# Side-chain changes in a minibinder against Cas2

The target is the bacterial CRISPR-associated endoribonuclease Cas2.

Target sequence: MQYSGYRLLWLQVLFDLPVVNKEQRKRASDFRNNLLDLGFSMAQFSVYMRHCKGREEAETFIKKIEKYMPDQGTVHMLVITDKQYESIKTFYCGTKSRLKSPDQLLLF

Starting binder sequence: SRRAEFLRQVGGLVEEALSIARNDPALSDAGRREMMRLIREAQRLAENGEVASPVVARHSAEMLAAKERLNVPPDVANELFDLVQATFQDGRAQ

Here is the predicted structure of the unmutated complex.
Amino acid sequence: MQYSGYRLLWLQVLFDLPVVNKEQRKRASDFRNNLLDLGFSMAQFSVYMRHCKGREEAETFIKKIEKYMPDQGTVHMLVITDKQYESIKTFYCGTKSRLKSPDQLLLF
Amino acid sequence: SRRAEFLRQVGGLVEEALSIARNDPALSDAGRREMMRLIREAQRLAENGEVASPVVARHSAEMLAAKERLNVPPDVANELFDLVQATFQDGRAQ
């Protein structure tokens, strides 16, 4: 029996941080490590996701991330449902092709 | 000149990335070779001005796929990714 009061959500954090110099790279590394410490998993190099037990938990983590927001770059946060998460289409570019020719590969 | 300064800066970032990939004991031989290939490809793209967002995104996807396929440790992969992104950011500023 599904708990009707629960809405299983994913909090997705997408970022584009400057990394030209060592100080900027340190700040980017610190931000990523903070996300990991908060229980996020790396989906892509600049895309981190965390499963949340409803809107209240998602908002709690949004507030925590806002407290440690870097002072340069762009950070987006998006809350999606489990259904939306399950509908994410994933393509592995630059590995073994599942298509018969390179011109059938997505975005190559 | 601006071009010469740009090439020196890109070269420095690439050499730092190659040194990490070459010498990090946590990389397998296959992981090392593939990361070095991707670092040199990023250098070629940046030096040729091929740094539009779709090109950079495709390269980043290749790095992620290689990291997953070859079990590159996340800390090493992130460090190399940041140096590659710095190379691309320099290419865009030119």

All structures here are computed, and every effect on binding is a judgement drawn from a prediction model's rating of the interface, not a measurement.

## p.Ala86Trp

Q: What happens when Ala86, in the binder's fourth helix, becomes tryptophan?

A: The variant scores far below the starting sequence. Ala86 rests against the target's loop residues Val19 and Val20, whereas with tryptophan the binder cannot be placed reliably. The large indole probably does not fit where a methyl group sat. The starting design remains the parent sequence.

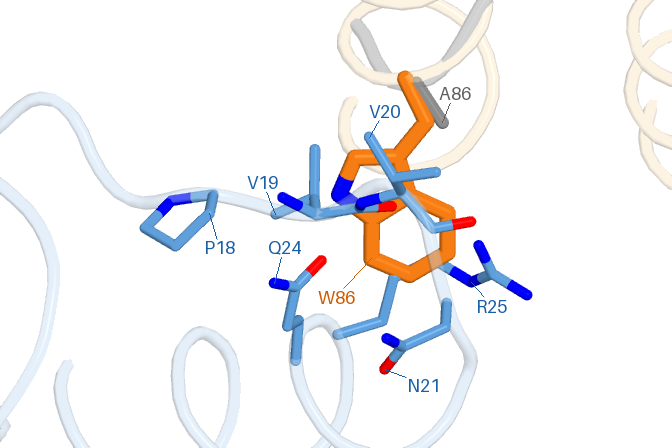
Binder change p.Ala86Trp, overlaid on the parent's pose, with the old side chain gray, the new one orange, and target residues including Val19, Val20 and Arg25 blue. Throughout, dashed lines are the polar contacts of just the one model drawn; the text counts only contacts that most of the models share.

## p.Arg58Ala

Q: How does the binder fare with Arg58, in helix 3, cut back to alanine?

A: It is expected to be a much weaker binder. Arg58 has no consistent target contact in the parent sequence, yet the alanine variant yields no dependable complex. The parent's contacts do not explain this result.

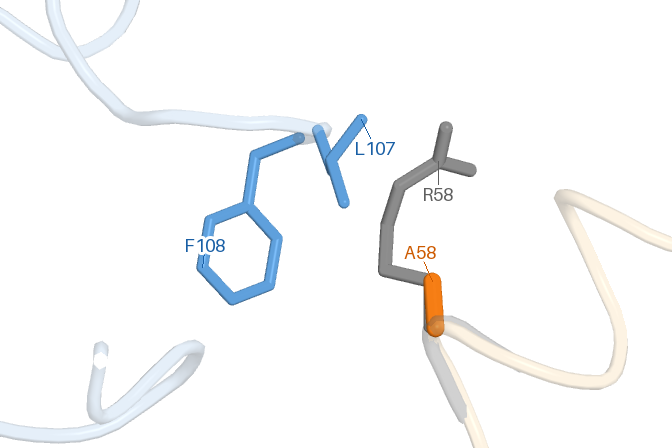
Binder change p.Arg58Ala on the parent's pose, with target Leu107 and Phe108.

## p.Gln89Glu

Q: Glutamate has nearly the shape of glutamine. What does it do at binder position 89, in helix 4?

A: This change scores far below the parent sequence. Gln89 hydrogen-bonds to the backbone of target Val19 and lies against Val20; with glutamate, the binder's placement is uncertain. An amide can donate a hydrogen bond and a carboxylate cannot, so the loop may need a donor, or may tolerate a nearby charge poorly.

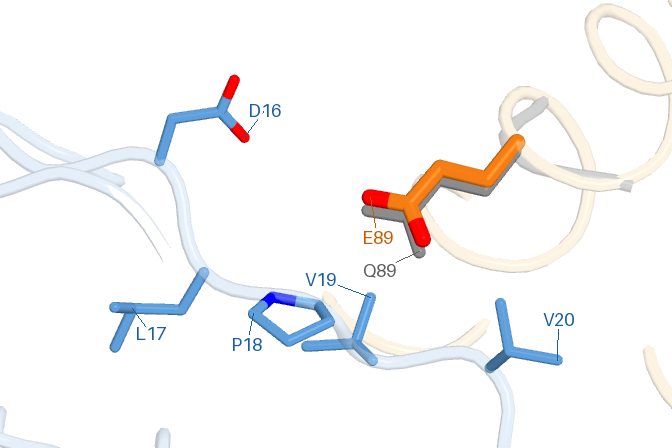
Binder change p.Gln89Glu on the parent's pose, beside target residues Asp16 through Val20.

## p.Phe81Ile

Q: What follows from exchanging Phe81, in binder helix 4, for isoleucine?

A: A much weaker binder is expected. Phe81 meets the target's Phe45, and without that aromatic pair no convincing complex emerges. Isoleucine is also hydrophobic, but its branched shape may be a poor substitute for a flat ring.

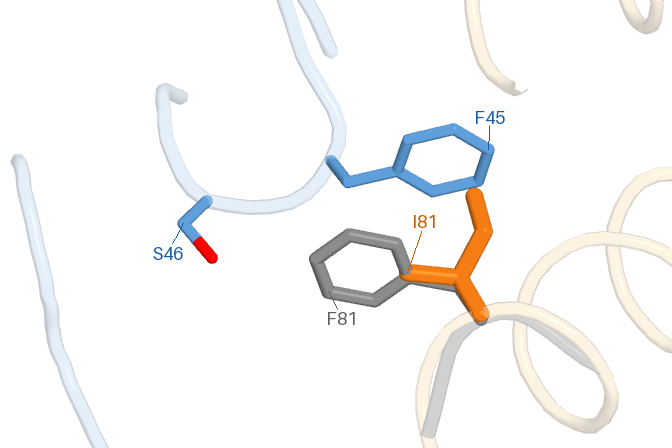
Binder change p.Phe81Ile on the parent's pose, with target Phe45 and Ser46.

## p.Leu83Lys

Q: How does lysine compare with leucine at position 83 of binder helix 4?

A: Lysine scores far below leucine. Leu83 leans on target Arg25, while the variant has no reliable position on the target. Leucine can cover the nonpolar part of an arginine side chain; lysine brings a second positive charge, which plausibly repels it.

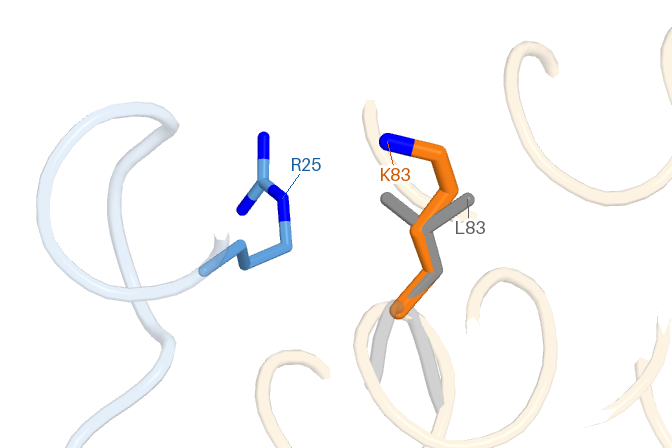
Binder change p.Leu83Lys on the parent's pose, next to target Arg25.

## p.Ala86Ser

Q: Serine adds a hydroxyl to the binder's Ala86. What is the effect?

A: The variant is expected to be a far weaker binder. Alanine's fit against target Val19 and Val20 gives way to an uncertain arrangement. As tryptophan also fares badly, space may be tight here, and the valine side chains offer a hydroxyl no hydrogen-bonding partner.

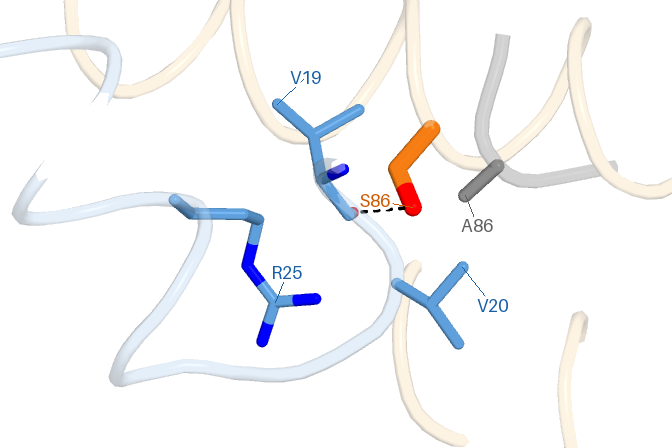
Binder change p.Ala86Ser, with target Val19, Val20 and Arg25.

## p.Phe81His

Q: Where does a variant with histidine in place of binder Phe81 rank?

A: It scores above the parent sequence. His81 keeps the contact with target Phe45, and binder Lys67 now reaches target Met42. Histidine preserves the flat aromatic shape that isoleucine lacks, and its smaller, more polar ring may let the surrounding surfaces settle differently. This variant becomes the parent sequence.

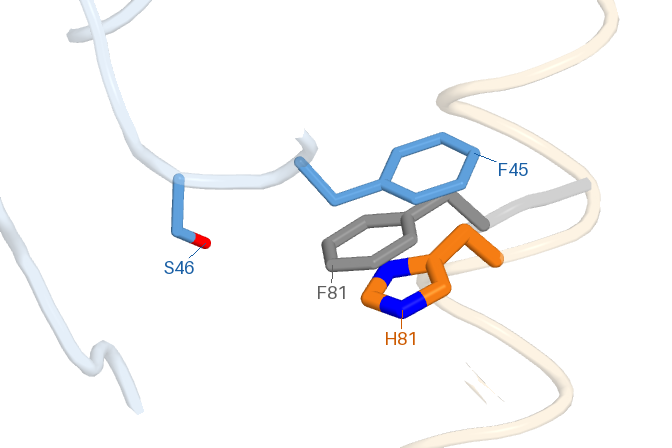
Binder change p.Phe81His, with target Phe45 and Ser46.

## p.Ala77Leu

Q: What comes of enlarging Ala77, in binder helix 4, to leucine?

A: The result scores far below the parent sequence. Ala77 sits against target Phe45, and with leucine the model finds no trustworthy docking. Alanine's small size probably lets the helix approach the ring closely.

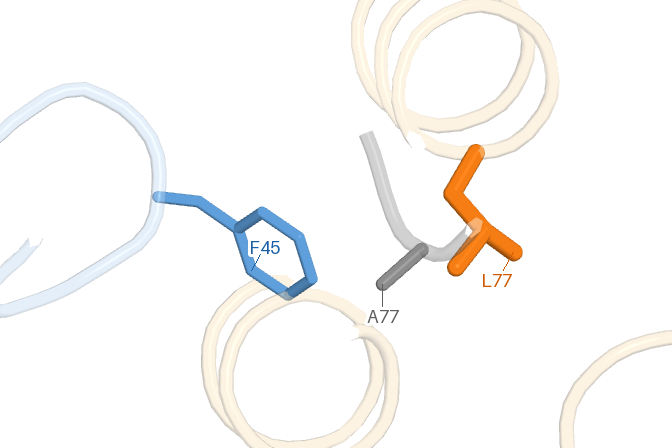
Binder change p.Ala77Leu on the parent's pose, beside target Phe45.

## p.Met63Trp

Q: Met63, in binder helix 3, becomes tryptophan. How does predicted binding respond?

A: This variant is expected to be a much weaker binder. Met63 is another of the side chains around target Phe45, and its replacement leaves the complex poorly defined. A flexible methionine can bend around a ring, whereas a rigid indole may crowd it out.

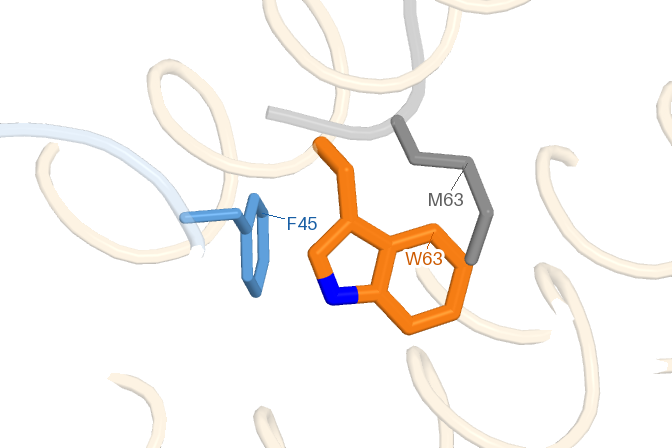
Binder change p.Met63Trp, with target Phe45.

## p.Asp90Leu

Q: What does replacing Asp90 with leucine do in binder helix 4?

A: The variant scores far above the parent sequence. Asp90 only grazes target Val20, but Leu90 packs against it, and binder Gln89 regains the hydrogen bond to the target's Val19 backbone seen in the starting design. A nonpolar side chain likely suits the valine better than a charge does, and may steady the neighboring bond. Leu90 joins His81 in the parent sequence.

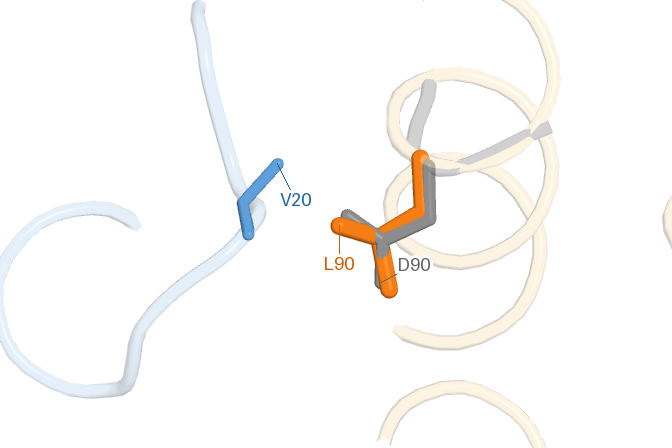
Binder change p.Asp90Leu beside target Val20, with the earlier binder overlaid on the variant's pose.

## p.His81Ile

Q: With Leu90 in place, how does the binder take to isoleucine instead of His81?

A: Isoleucine again scores far below its parent sequence. His81 contacts target Phe45, while the variant cannot be docked with any certainty. The same result in two backgrounds suggests a local requirement that Leu90 cannot make up for.

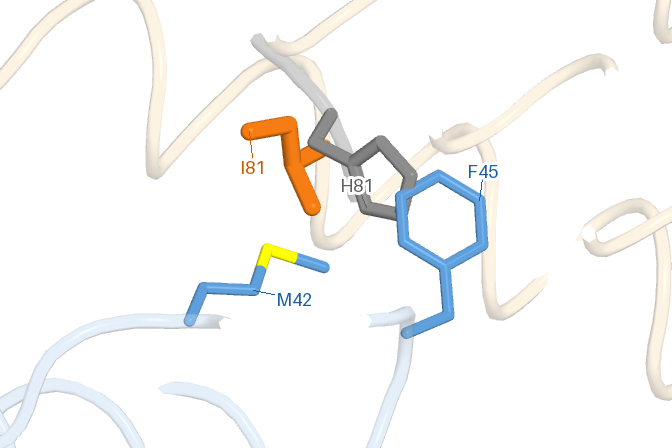
Binder change p.His81Ile, with target Met42 and Phe45.

## p.Arg37Ala

Q: What is the effect of trimming Arg37, in binder helix 2, to alanine?

A: The variant scores about level with the parent sequence. Arg37 lies near the target's similarly charged Lys96, and Ala37 makes no lasting target contact. Any repulsion removed is probably small, perhaps because such flexible side chains can turn away into water. The parent sequence keeps Arg37.

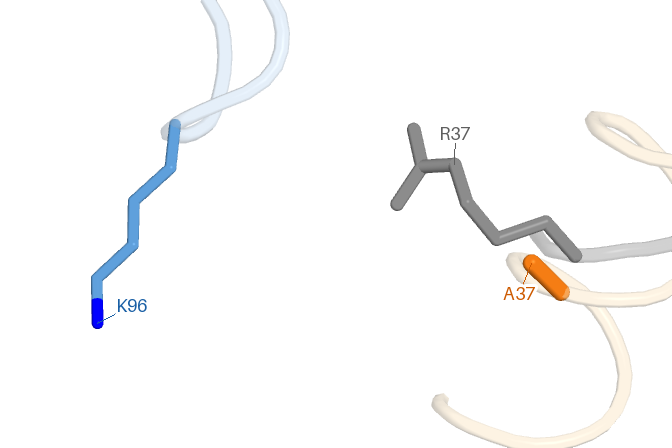
Binder change p.Arg37Ala, with target Lys96.

## p.Asn78Asp

Q: Aspartate puts a negative charge at Asn78, in binder helix 4. How does that fare?

A: It is expected to make a far weaker binder. Asn78 touches target Arg32, Met42 and Phe45. Asp78 forms a salt bridge with Arg32 but leaves the other two, while binder Lys67 loses target Met42 and binder Gln89 loses target Val20. A neutral amide may suit this partly nonpolar spot better than a carboxylate, even one with a charged partner.

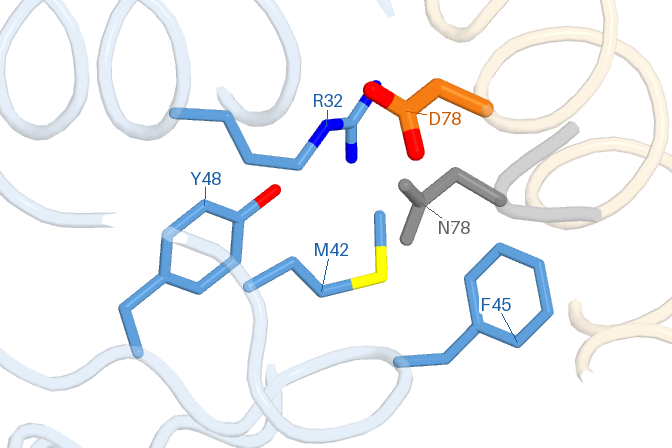
Binder change p.Asn78Asp, with target Arg32, Met42, Phe45 and Tyr48.

## p.Asn78Trp

Q: What if the binder's Asn78 becomes tryptophan?

A: This variant scores below the parent sequence. Trp78 retains target Arg32, Met42 and Phe45 and adds Leu36, so the contacts alone do not account for the drop. Accommodating the bulky ring may cost more than the extra surface returns. Asn78 stays.

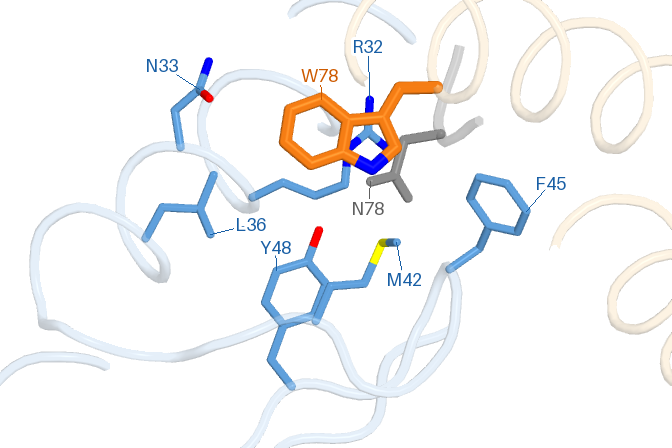
Binder change p.Asn78Trp, with target residues including Arg32, Leu36, Met42 and Phe45.

## p.Gln89Tyr

Q: How does tyrosine perform in place of binder Gln89?

A: A weaker binder is expected. In the parent sequence, Gln89 hydrogen-bonds to the backbone of target Leu17 and Val19 and touches Val20. Tyr89 keeps only the Val20 contact; binder Ala86 also parts from target Val19, and binder Leu90 from target Val20. Together with the glutamate result, this suggests that glutamine's amide holds the loop against the helix.

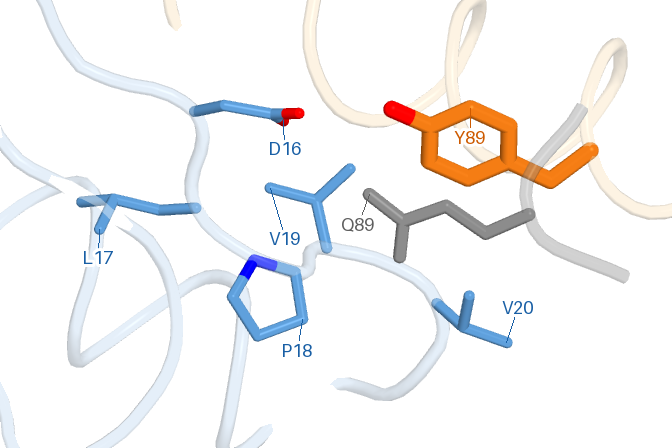
Binder change p.Gln89Tyr, beside target residues Asp16 through Val20.

## p.His81Leu

Q: Leucine generally suits helices better than isoleucine. What happens when it replaces binder His81?

A: The variant scores far below the parent sequence. Where histidine lies against target Phe45, leucine gives no well-defined complex. Both aliphatic replacements fare much worse than the rings they replace, which points to aromatic shape mattering more than hydrophobicity.

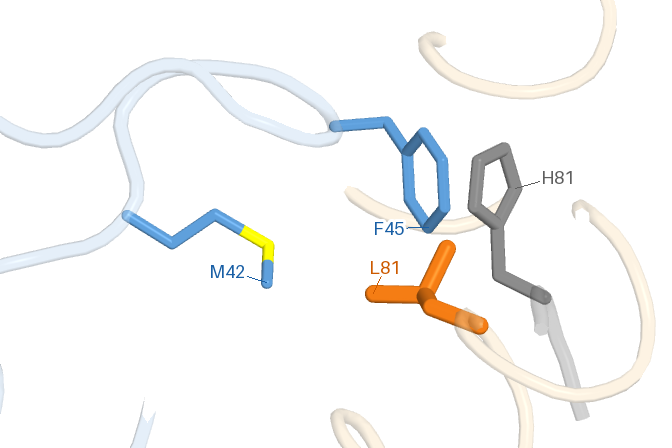
Binder change p.His81Leu, with target Met42 and Phe45.

## p.Ala86Gly

Q: Glycine removes the methyl group of binder Ala86. What is the outcome?

A: The variant is expected to be a stronger binder. Ala86 presses against target Val19 and Val20, whereas Gly86 only brushes them. Binder Lys67 also loses target Met42, and binder Gln89 loses target Val20, so added contacts do not explain the gain. Given the serine and tryptophan results, the loop may simply need room, even at glycine's usual cost to a helix. Gly86 enters the parent sequence.

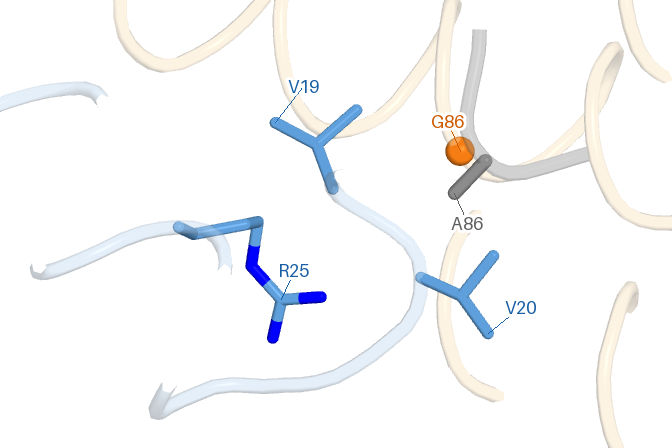
Binder change p.Ala86Gly, with target Val19, Val20 and Arg25.

## p.Leu64Phe

Q: How does phenylalanine compare with Leu64 in binder helix 3?

A: The two score about the same. Leu64 contacts target Gln44 and Phe45, and Phe64 extends this to Met42 and Ala43, but binder Asn78 loses its contact with target Phe45. The gains and the loss may cancel. Leu64 is retained.

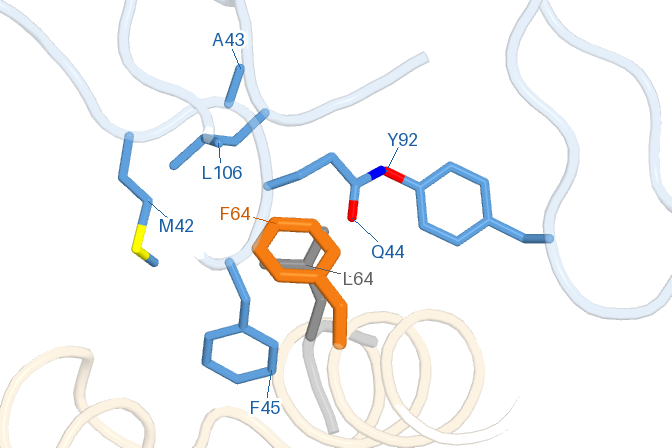
Binder change p.Leu64Phe, with target residues including Met42, Ala43, Gln44 and Phe45.

## The final design and what Cas2 wants from a binder

The best design overall is p.Phe81His/p.Ala86Gly/p.Asp90Leu. It scores far above the starting sequence, and its interface is predicted with confidence.

Final binder sequence: SRRAEFLRQVGGLVEEALSIARNDPALSDAGRREMMRLIREAQRLAENGEVASPVVARHSAEMLAAKERLNVPPDVANELHDLVQGTFQLGRAQ

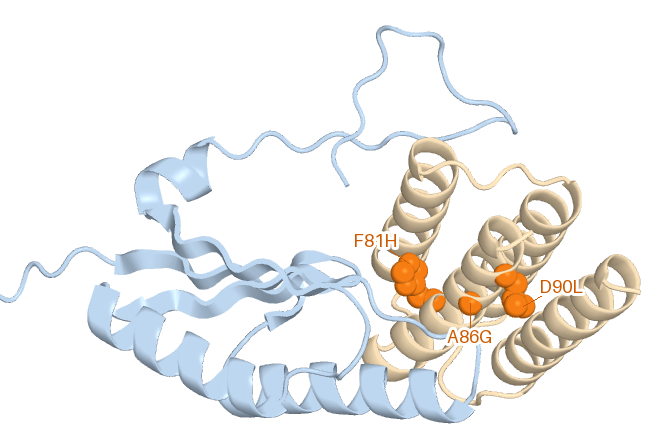
The whole final complex, with the target pale blue, the binder pale orange, and side chains that differ from the start as orange spheres.

The predictions favor a close fit around target Phe45, supplied by binder Met63, Leu64, Ala77, Asn78 and His81. Position 81 appears to need a flat ring, with histidine ahead of phenylalanine. Position 77 does best small, 63 flexible, and 78 compact and neutral, while 64 accepts leucine or phenylalanine.

Along the target loop from Leu17 to Val20, they favor glycine at binder position 86, glutamine at 89 to hydrogen-bond with the backbone, and a nonpolar leucine at 90 against target Val20.

Two target arginines also take part in the final model: Arg32 forms a salt bridge with binder Asp82, and Arg25 pairs with binder Glu16 while touching binder Leu83. Neither acidic residue is varied, so their importance is untested. Binder Arg58 hydrogen-bonds to target Gln104 and the backbone of target Gly94 in this model, a possible reason to keep it.

The predictions disfavor added bulk at binder positions 63, 77, 78 and 86, aliphatic side chains at 81, a positive charge at 83, tyrosine at 89, and negative charges at 78, 89 and 90. Against this target, they reward matching shape and polarity more than simply adding contacts.